Biochemist: A phenylalanine stands among leucines on a helical face of our target, a bacterial alpha/beta fold hydrolase. The binder is a nanobody, numbered sequentially along the chain rather than by an antibody scheme.

Target: MSYAHINGIRLHYETEGHGPPLLFVAGLGQPAVAWDPALVQQMATQYQVITYDNRGTGLSDKPDEPYTIALFASDAVGLLDTLNIPRAHVFGVSMGGMIAQELGINAASRVASLTLGCTTPGGRNAVQAPPESLKMLEGRAGMTPEAAARDGWKLSFSDDFIRTHQAELEGHMRRGLTQVTPRFAYERHFQATLTLRVFKQLKEITAPTLVITGKDDILIPAANSEILAREIPGAELTLLDNAGHGFFISARERFVPVFQEFLTRHPL

Starting nanobody: EVQLVESGGGLVQAGGSLRLSCVASGITDDYNAMAWYRQPPGNERDWVATIIVKMTFYADSVKGRFTVSRDNAKNTLYLQMNSLEPEDTATYYCWDYRTDIWGQGTLVTVSS

Predicted starting complex, target first:
């Protein structure tokens, strides 16, 4: 177990593999233990994969104070400082993709490349979730953590994938349930996502950028990835058929080759 | 052009209640987040509560005492404040996520 003191708190992190550093940035309320081990292992064959618990999650401290995307990005920089890593490849999903955008703009010297998964620029330029998706989120109030996790699968995965991959999804769920995010910290994560204000600065990103998502994403519609790819100079766009918000789990076999090929073209 | 106008502030004794209103022009979308913030005298603006659709989120300092709600037919955001404490004294601001526009604020003073 590894810890770093960053911005007045203790952050938990893990590393796997050897090679160029590759930082994984998790989404809203998700501890690092929730990352798909198969994905981490596949990338660790060529990269030093760094996973960590964002403040408020996992084994990291959970201060009862306001969070912002900029604060999360500062934590990531502090982690790179602690590890003596001057530049890293950065992969962020969902809220982690918002953090990655912030890093690409305001910590550009630390970013060797950006991979922005199932994410959004936020604000007035974003495409909002469909009403049906928001109603699914409302319906989860009062559930146990396990029941809420199972109910949440339909927000990330197709019915077909859920039906045919029950054991795999339960494995991911059980790992996440070992480190449940407290309600107050979840709420601070949610509010933090509303703080992202980078749209006009996306054109300033000079790092090589891959924007990738599932076409069927009902939480952060794929149109957001089209916007990001258009606004970030030279960005590459991949839209995965028959995949949603959980593309890095459900479409890992199609995601990993695209991701590895992109990183290979942009060595540190 | 979007405008937000807060009202309902005033002087109240500790333990009392107030209801704040924020009337929004040109905003009718339930699926956009709206929030209340407050700025205590001599301090920075702090987040209080957020609503999107029927999902509500609260700062710990107000949870259980304050309730945010929304009437889309009237294009109005509300903050019901109960069990007020002197520490709740602040200018309260309405905020619209999509436009990033703030109201001009309404002052709440809670006397001890």
């Amino acid at each position: 177990m590894s810890y770093a003191h960053i911005n007045g708190i203790r952050l938990h992190y893990e590393t796997e593999g050897h090679g160029p550093p590759l930082l994984f940035v998790a989404g809203l309320g998700q501890p690092a233990v929730a990352w798909d081990p198969a994905l981490v292992q596949q990338m660790a064959t060529q990269y030093q994969v760094i996973t960590y618990d964002n403040r408020g999650t996992g084994l990291s401290d959970k201060p009862d104070e306001p969070y912002t995307i900029a604060l999360f990005a500062s934590d990531a920089v502090g982690l790179l400082d602690t590890l003596n890593i001057p530049r890293a490849h950065v992969f962020g999903v969902s809220m982690g993709g918002m953090i990655a955008q912030e890093l690409g703009i305001n910590a550009a010297s630390r970013v060797a490349s950006l991979t922005l998964g199932c994410t959004t620029p936020g604000g007035r330029n974003a495409v909002q979730a469909p009403p049906e998706s928001l109603k699914m989120l409302e319906g989860r109030a009062g559930m146990t953590p396990e029941a809420a996790a199972r109910d949440g699968w339909k927000l990330s995965f197709s019915d077909d994938f859920i039906r045919t991959h029950q054991a795999e999804l339960e494995g991911h769920m059980r790992r996440g349930l070992t480190q449940v995010t407290p309600r107050f910290a979840y709420e601070r994560h949610f509010q933090a996502t509303l703080t992202l204000r980078v749209f006009k600065q996306l054109k300033e990103i000079t790092a090589p950028t891959l924007v990738i998502t599932g076409k069927d994403d009902i939480l952060i519609p794929a149109a957001n990835s089209e916007i990001l790819a258009r606004e970030i100079p030279g960005a590459e766009l991949t839209l995965l058929d028959n995949a949603g918000h959980g593309f890095f789990i459900s479409a890992r076999e199609r995601f990993v080759p695209v991701f590895q090929e992109f990183l290979t073209r942009h060595p540190l | 052009e979007v405008q937000l106008v807060e009202s309902g502030g005033g002087l109240v004794q500790a333990g009392g209640s107030l209801r704040l209103s924020c009337v929004a022009s040109g905003i009718t979308d339930d699926y956009n987040a709206m929030a209340w913030y407050r700025q205590p005298p001599g301090n920075e603006r702090d987040w209080v509560a957020t609503i999107i659709v029927k999902m509500t989120f609260y700062a710990d300092s107000v949870k259980g005492r304050f309730t945010v709600s929304r009437d889309n037919a009237k294009n109005t955001l509300y903050l019901q404040m109960n069990s007020l404490e002197p520490e709740d004294t602040a200018t309260y601001y309405c905020w619209d996520y999509r436009t990033d526009i703030w109201g001009q604020g309404t002052l709440v003073t809670v006397s001890s």

How do they meet?

Structural biologist: All the structures and outcomes here are computed, not measured. The nanobody's CDR2 lies against that phenylalanine, target F190, and nearby L134 and L137. CDR1 reaches target Q128 and P131, the framework hydrogen-bonds to target Q191, and CDR3 meets target G123, R124, L194 and R197.

Biochemist: What does T50F/F57Q do in CDR2?

Structural biologist: It is predicted to be severely damaging. Binder T50 normally hydrogen-bonds to target Q191, while F57 rests against target E187 and F190. The mutant cannot be placed reliably, so blaming the lost hydroxyl or the lost ring is only an inference.

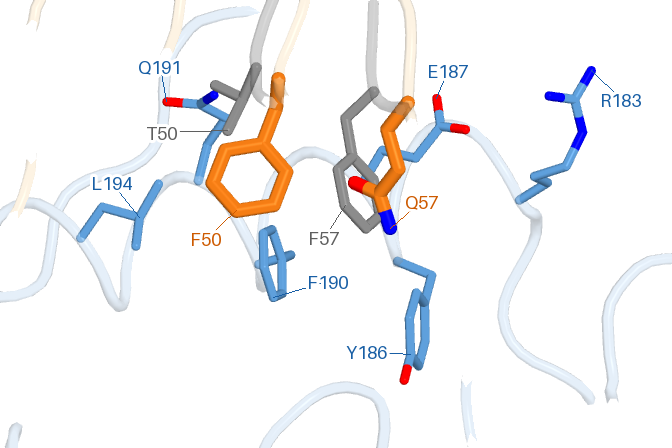
T50F/F57Q near target E187, F190 and Q191, with old side chains gray, new ones orange and target residues blue. Each close-up shows one of several predicted models, with close polar atoms joined by dashes; the text follows the consensus of the predictions, so the two can differ.

Biochemist: And V53E/Y58W, in the same loop?

Structural biologist: Heavy damage is predicted, with no dependable binding geometry. Binder V53 touches target L134 and E138, whereas Y58 only grazes target E187. A glutamate beside E138 could be repelled, though the bulky tryptophan may also contribute.

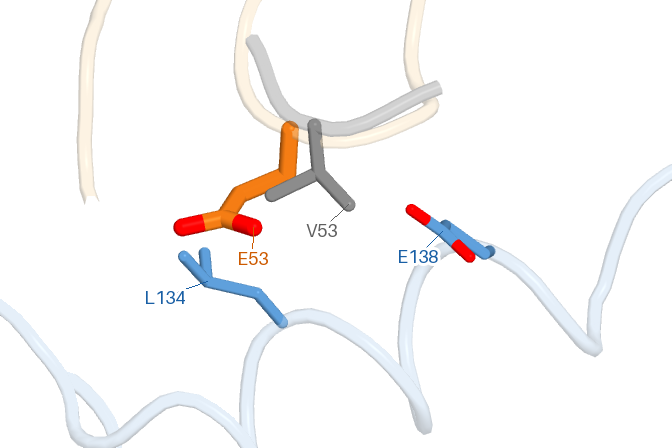
V53E laid onto the earlier design's pose, beside target L134 and E138.

Biochemist: How does F57M/D100Q fare?

Structural biologist: This mutant is predicted to be very damaging too. It removes the ring lying against target F190 and the CDR3 charge that forms a salt bridge with target R197. Either loss could matter, but no trustworthy pose emerges.

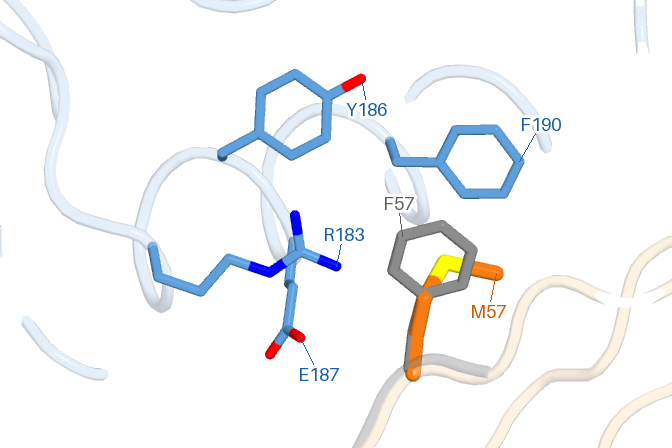
F57M overlaid on the earlier design's pose, near target E187 and F190.

Biochemist: What about I52F/M55L in CDR2?

Structural biologist: That pair is predicted to be advantageous and becomes the running best. Binder F52 meets target L134 and F190 as isoleucine does, and its larger ring may fill this hydrophobic patch better. L55 keeps methionine's contact with target L137 but leaves E138. Elsewhere, binder D46 gains a salt bridge to target R188, and binder K54 loses its backbone hydrogen bond to E138. Neither substitution can take sole credit.

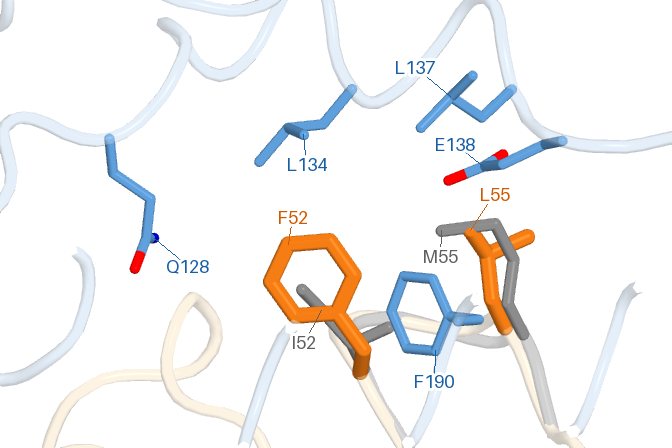
I52F/M55L with target L134, L137, E138 and F190.

Biochemist: On that background, what comes of L55A/T99I?

Structural biologist: The prediction is strongly damaging, and the binding mode becomes uncertain. Alanine is probably too short to reach target L137 as leucine does. T99, in CDR3, only brushes target R124, but isoleucine might alter the loop's shape.

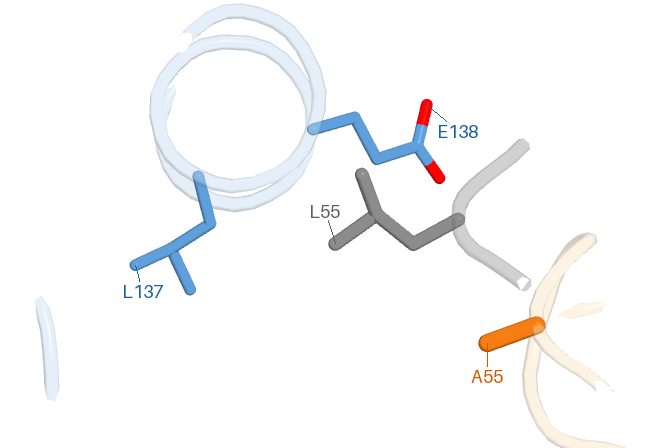
L55A beside target L137 and E138.

Biochemist: And Y31L/T50G, spanning CDR1 and CDR2?

Structural biologist: It is predicted to be severely damaging. Binder Y31 lies along target Q128, P131 and L134, a surface leucine may cover less well. Glycine removes the hydroxyl that bonds to target Q191 and could loosen the backbone. With no reliable pose, both explanations are tentative.

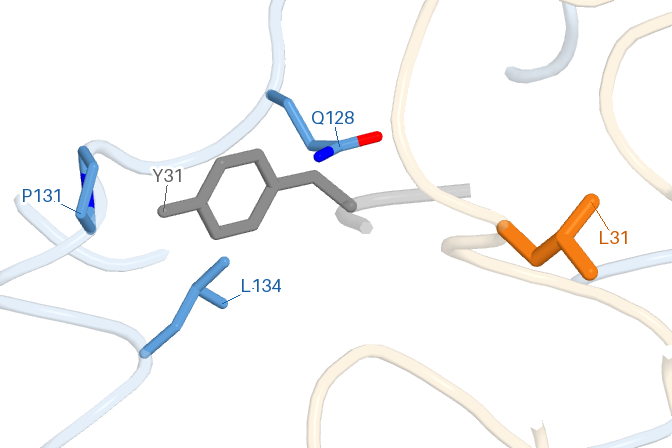
Y31L placed on the earlier design's pose, with target Q128, P131 and L134.

Biochemist: What happens with D29T/R98E?

Structural biologist: The pair is predicted to be damaging, though less drastically. In CDR3, E98 keeps the backbone hydrogen bond with target R124 but loses arginine's packing there and its hydrogen bond to target Q128. In CDR1, D29 skims Q128, while T29 finds no steady partner. The salt bridge from binder D46 to target R188 also disappears.

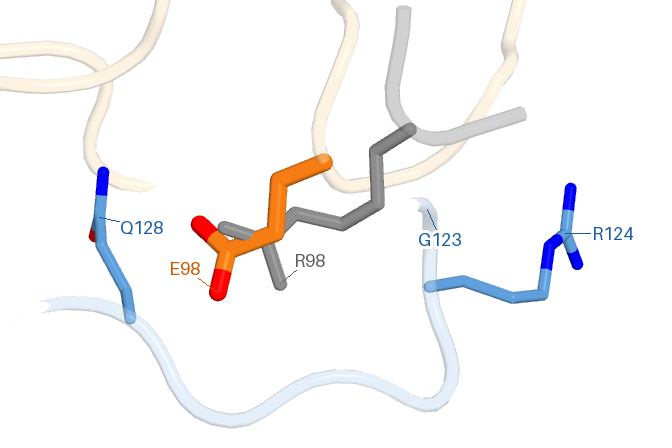
R98E near target G123, R124 and Q128.

Biochemist: Suppose two CDR2 rings become leucines, F52L/F57L?

Structural biologist: That is predicted to be damaging. Binder L52 holds target F190 but lets go of L134, and L57 touches target E187 and Q191, leaving F190. Binder Y31 also shifts from target L134 to K135. Thinner coverage of the hydrophobic patch plausibly outweighs the hydrogen bonds gained elsewhere.

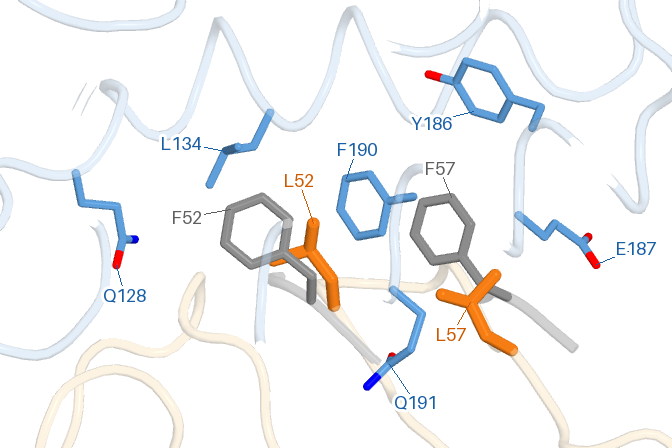
F52L/F57L with target L134, E187, F190 and Q191.

Biochemist: How about F57P/Y97M?

Structural biologist: Severe damage is predicted, without a credible pose. Y97, in CDR3, lies against target G123 and L194 and hydrogen-bonds to the G123 backbone. Methionine has neither its ring nor its hydroxyl. Proline at binder position 57 removes another ring and may distort the strand.

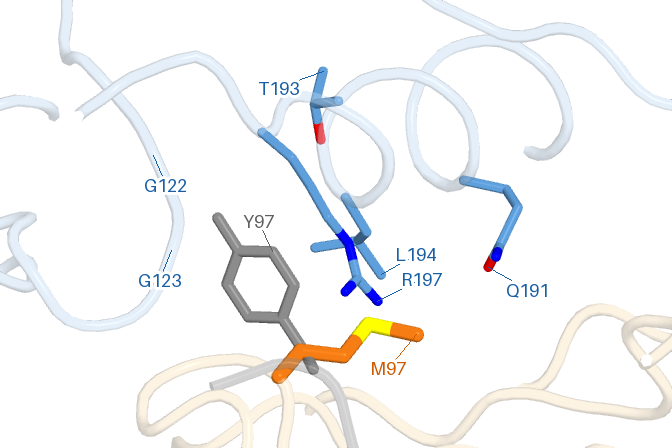
Y97M near target G122, G123, L194 and R197.

Biochemist: What does L55M/F57I give?

Structural biologist: It is predicted to be advantageous, so both substitutions carry forward. Binder I57 retains phenylalanine's contacts with target E187 and F190. The restored M55 now reaches those same residues, whereas L55 touches target L137. Perhaps the smaller isoleucine makes room for flexible methionine beside F190. Meanwhile, binder D60 replaces D46 as the salt-bridge partner of target R188, and binder Y37 loses its hydrogen bond to target Q191.

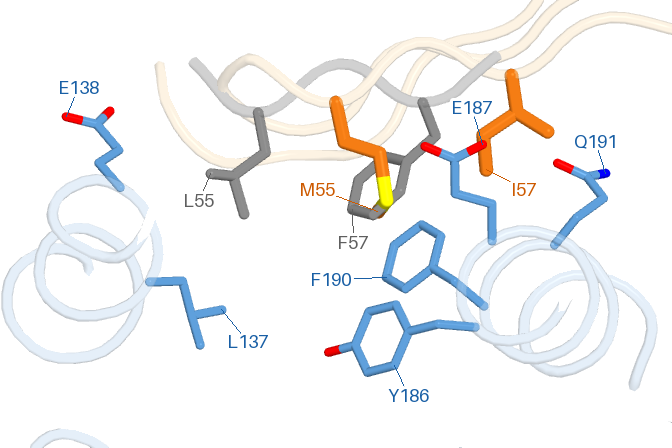
L55M/F57I among target L137, E187 and F190.

Biochemist: And F52I/Y97D from there?

Structural biologist: This mutant is predicted to be highly damaging. Binder I52 touches target L134 in place of phenylalanine's L137 and F190. D97 gains a salt bridge to target R197 but gives up tyrosine's packing against G122, G123 and L194, along with the G123 hydrogen bond. A new charge pair apparently cannot repay those losses.

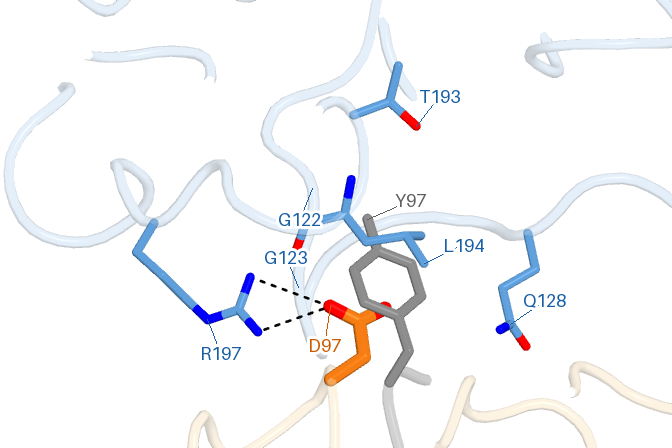
Y97D with target G122, G123, L194 and R197.

Biochemist: What is the outcome for Y31N/Y97S?

Structural biologist: Replacing both tyrosines is predicted to be very damaging. Binder N31 touches target Q128 and L134 and hydrogen-bonds to the A129 backbone, but abandons P131 and K135. S97 scarcely reaches target G123 and L194. These small polar side chains probably leave too much surface uncovered.

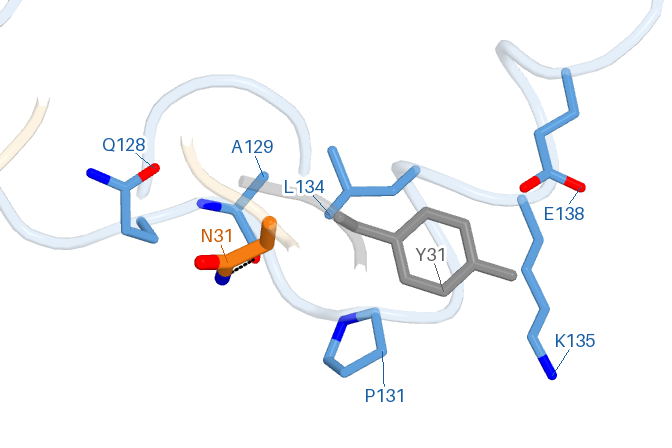
Y31N near target Q128, A129, P131, L134 and K135.

Biochemist: And for I57Y/Y97N?

Structural biologist: Again the prediction is strongly damaging. Binder Y57 still meets target E187 and F190, but neighbouring M55 leaves F190 for target L137, consistent with crowding by a ring. N97 keeps target L194 and hydrogen-bonds to R197, yet loses the glycine loop at G122 and G123.

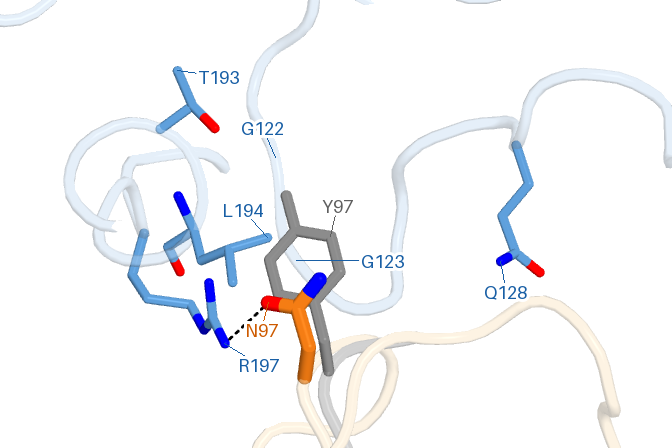
Y97N beside target G123, L194 and R197.

Biochemist: What about A33F/Y97F?

Structural biologist: It is predicted to be severely damaging, with no convincing placement. A33, in CDR1, already touches target L194, so phenylalanine might not fit. F97 keeps a ring but lacks the hydroxyl for bonding to target G123. The paired change leaves that hydroxyl's own worth unresolved.

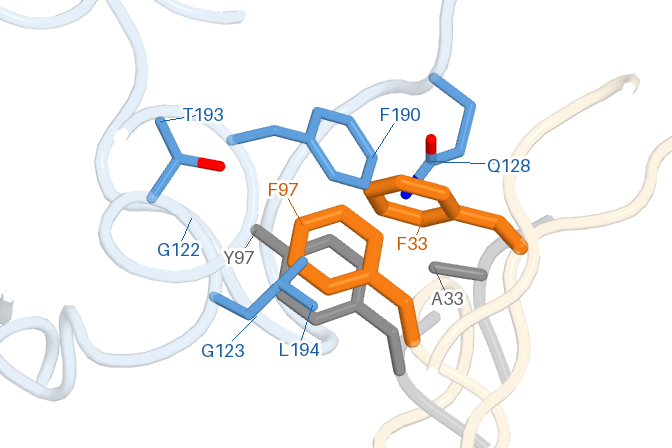
A33F/Y97F with target G123, F190 and L194.

Biochemist: How does A33V/R98N turn out?

Structural biologist: This one is predicted to be advantageous and takes over as the running best. Binder V33 keeps target L194 and adds F190. N98 hydrogen-bonds to target Q128, which arginine merely touches in this background. Binder D29 gains contact with target P131, although binder W95 leaves L194 and D100 loses its salt bridge to target R197. Modest extra bulk, the short amide, or both may explain the gain.

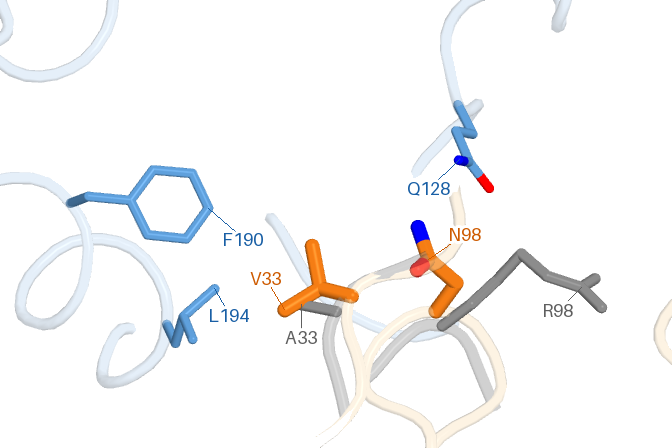
A33V/R98N near target Q128, F190 and L194.

Biochemist: And F52Y/N98Q?

Structural biologist: Those substitutions are predicted to be damaging. Binder Y52 keeps target L137 and F190 and adds L134. Q98 trades target Q128 for hydrogen bonds to the backbone of G123, R124 and A126. Binder Y31 also loses its backbone bond to Q128, and D29 leaves target P131. Releasing Q128 or burying a hydroxyl could be costly, but the contacts do not clearly explain the result.

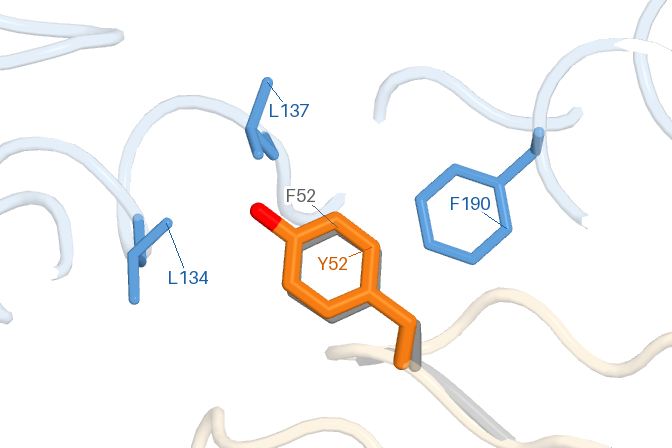
F52Y beside target L134, L137 and F190.

Biochemist: Which design is best overall?

Structural biologist: The one carrying A33V/I52F/F57I/R98N, with position 55 back at methionine. It is predicted to be far better than the start, and its interface is modelled with confidence.

Final nanobody: EVQLVESGGGLVQAGGSLRLSCVASGITDDYNVMAWYRQPPGNERDWVATIFVKMTIYADSVKGRFTVSRDNAKNTLYLQMNSLEPEDTATYYCWDYNTDIWGQGTLVTVSS

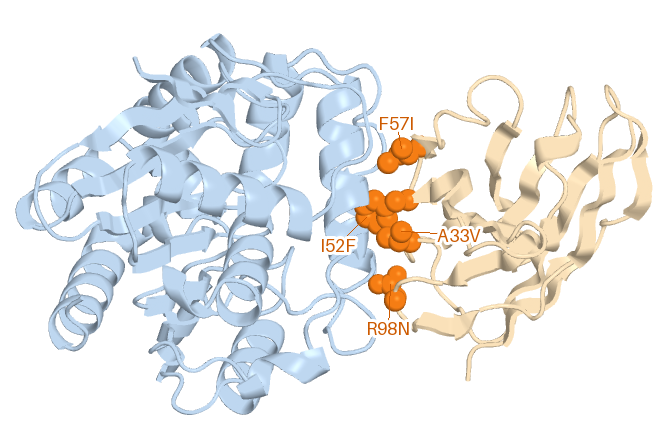
The whole final complex, target pale blue and binder pale orange, with side chains that differ from the start as orange spheres.

Biochemist: So what does this target want from a binder?

Structural biologist: The predictions favor a fitted hydrophobic cluster around target F190: phenylalanine at binder position 52, valine at 33, and flexible methionine at 55 paired with isoleucine at 57. Around it, they favor binder Y97 spanning target G123 and L194, Y31 along target P131 to K135, and short hydrogen-bonding side chains, T50 for target Q191 and N98 for target Q128.

Because the substitutions come in pairs, each individual preference is an inference. Still, every mutant replacing binder Y97, Y31 or T50 is predicted to be severely damaging. The predictions also argue against a large ring at 33, alanine at 55, acids at 53 or 98, and giving up close packing for an extra polar contact.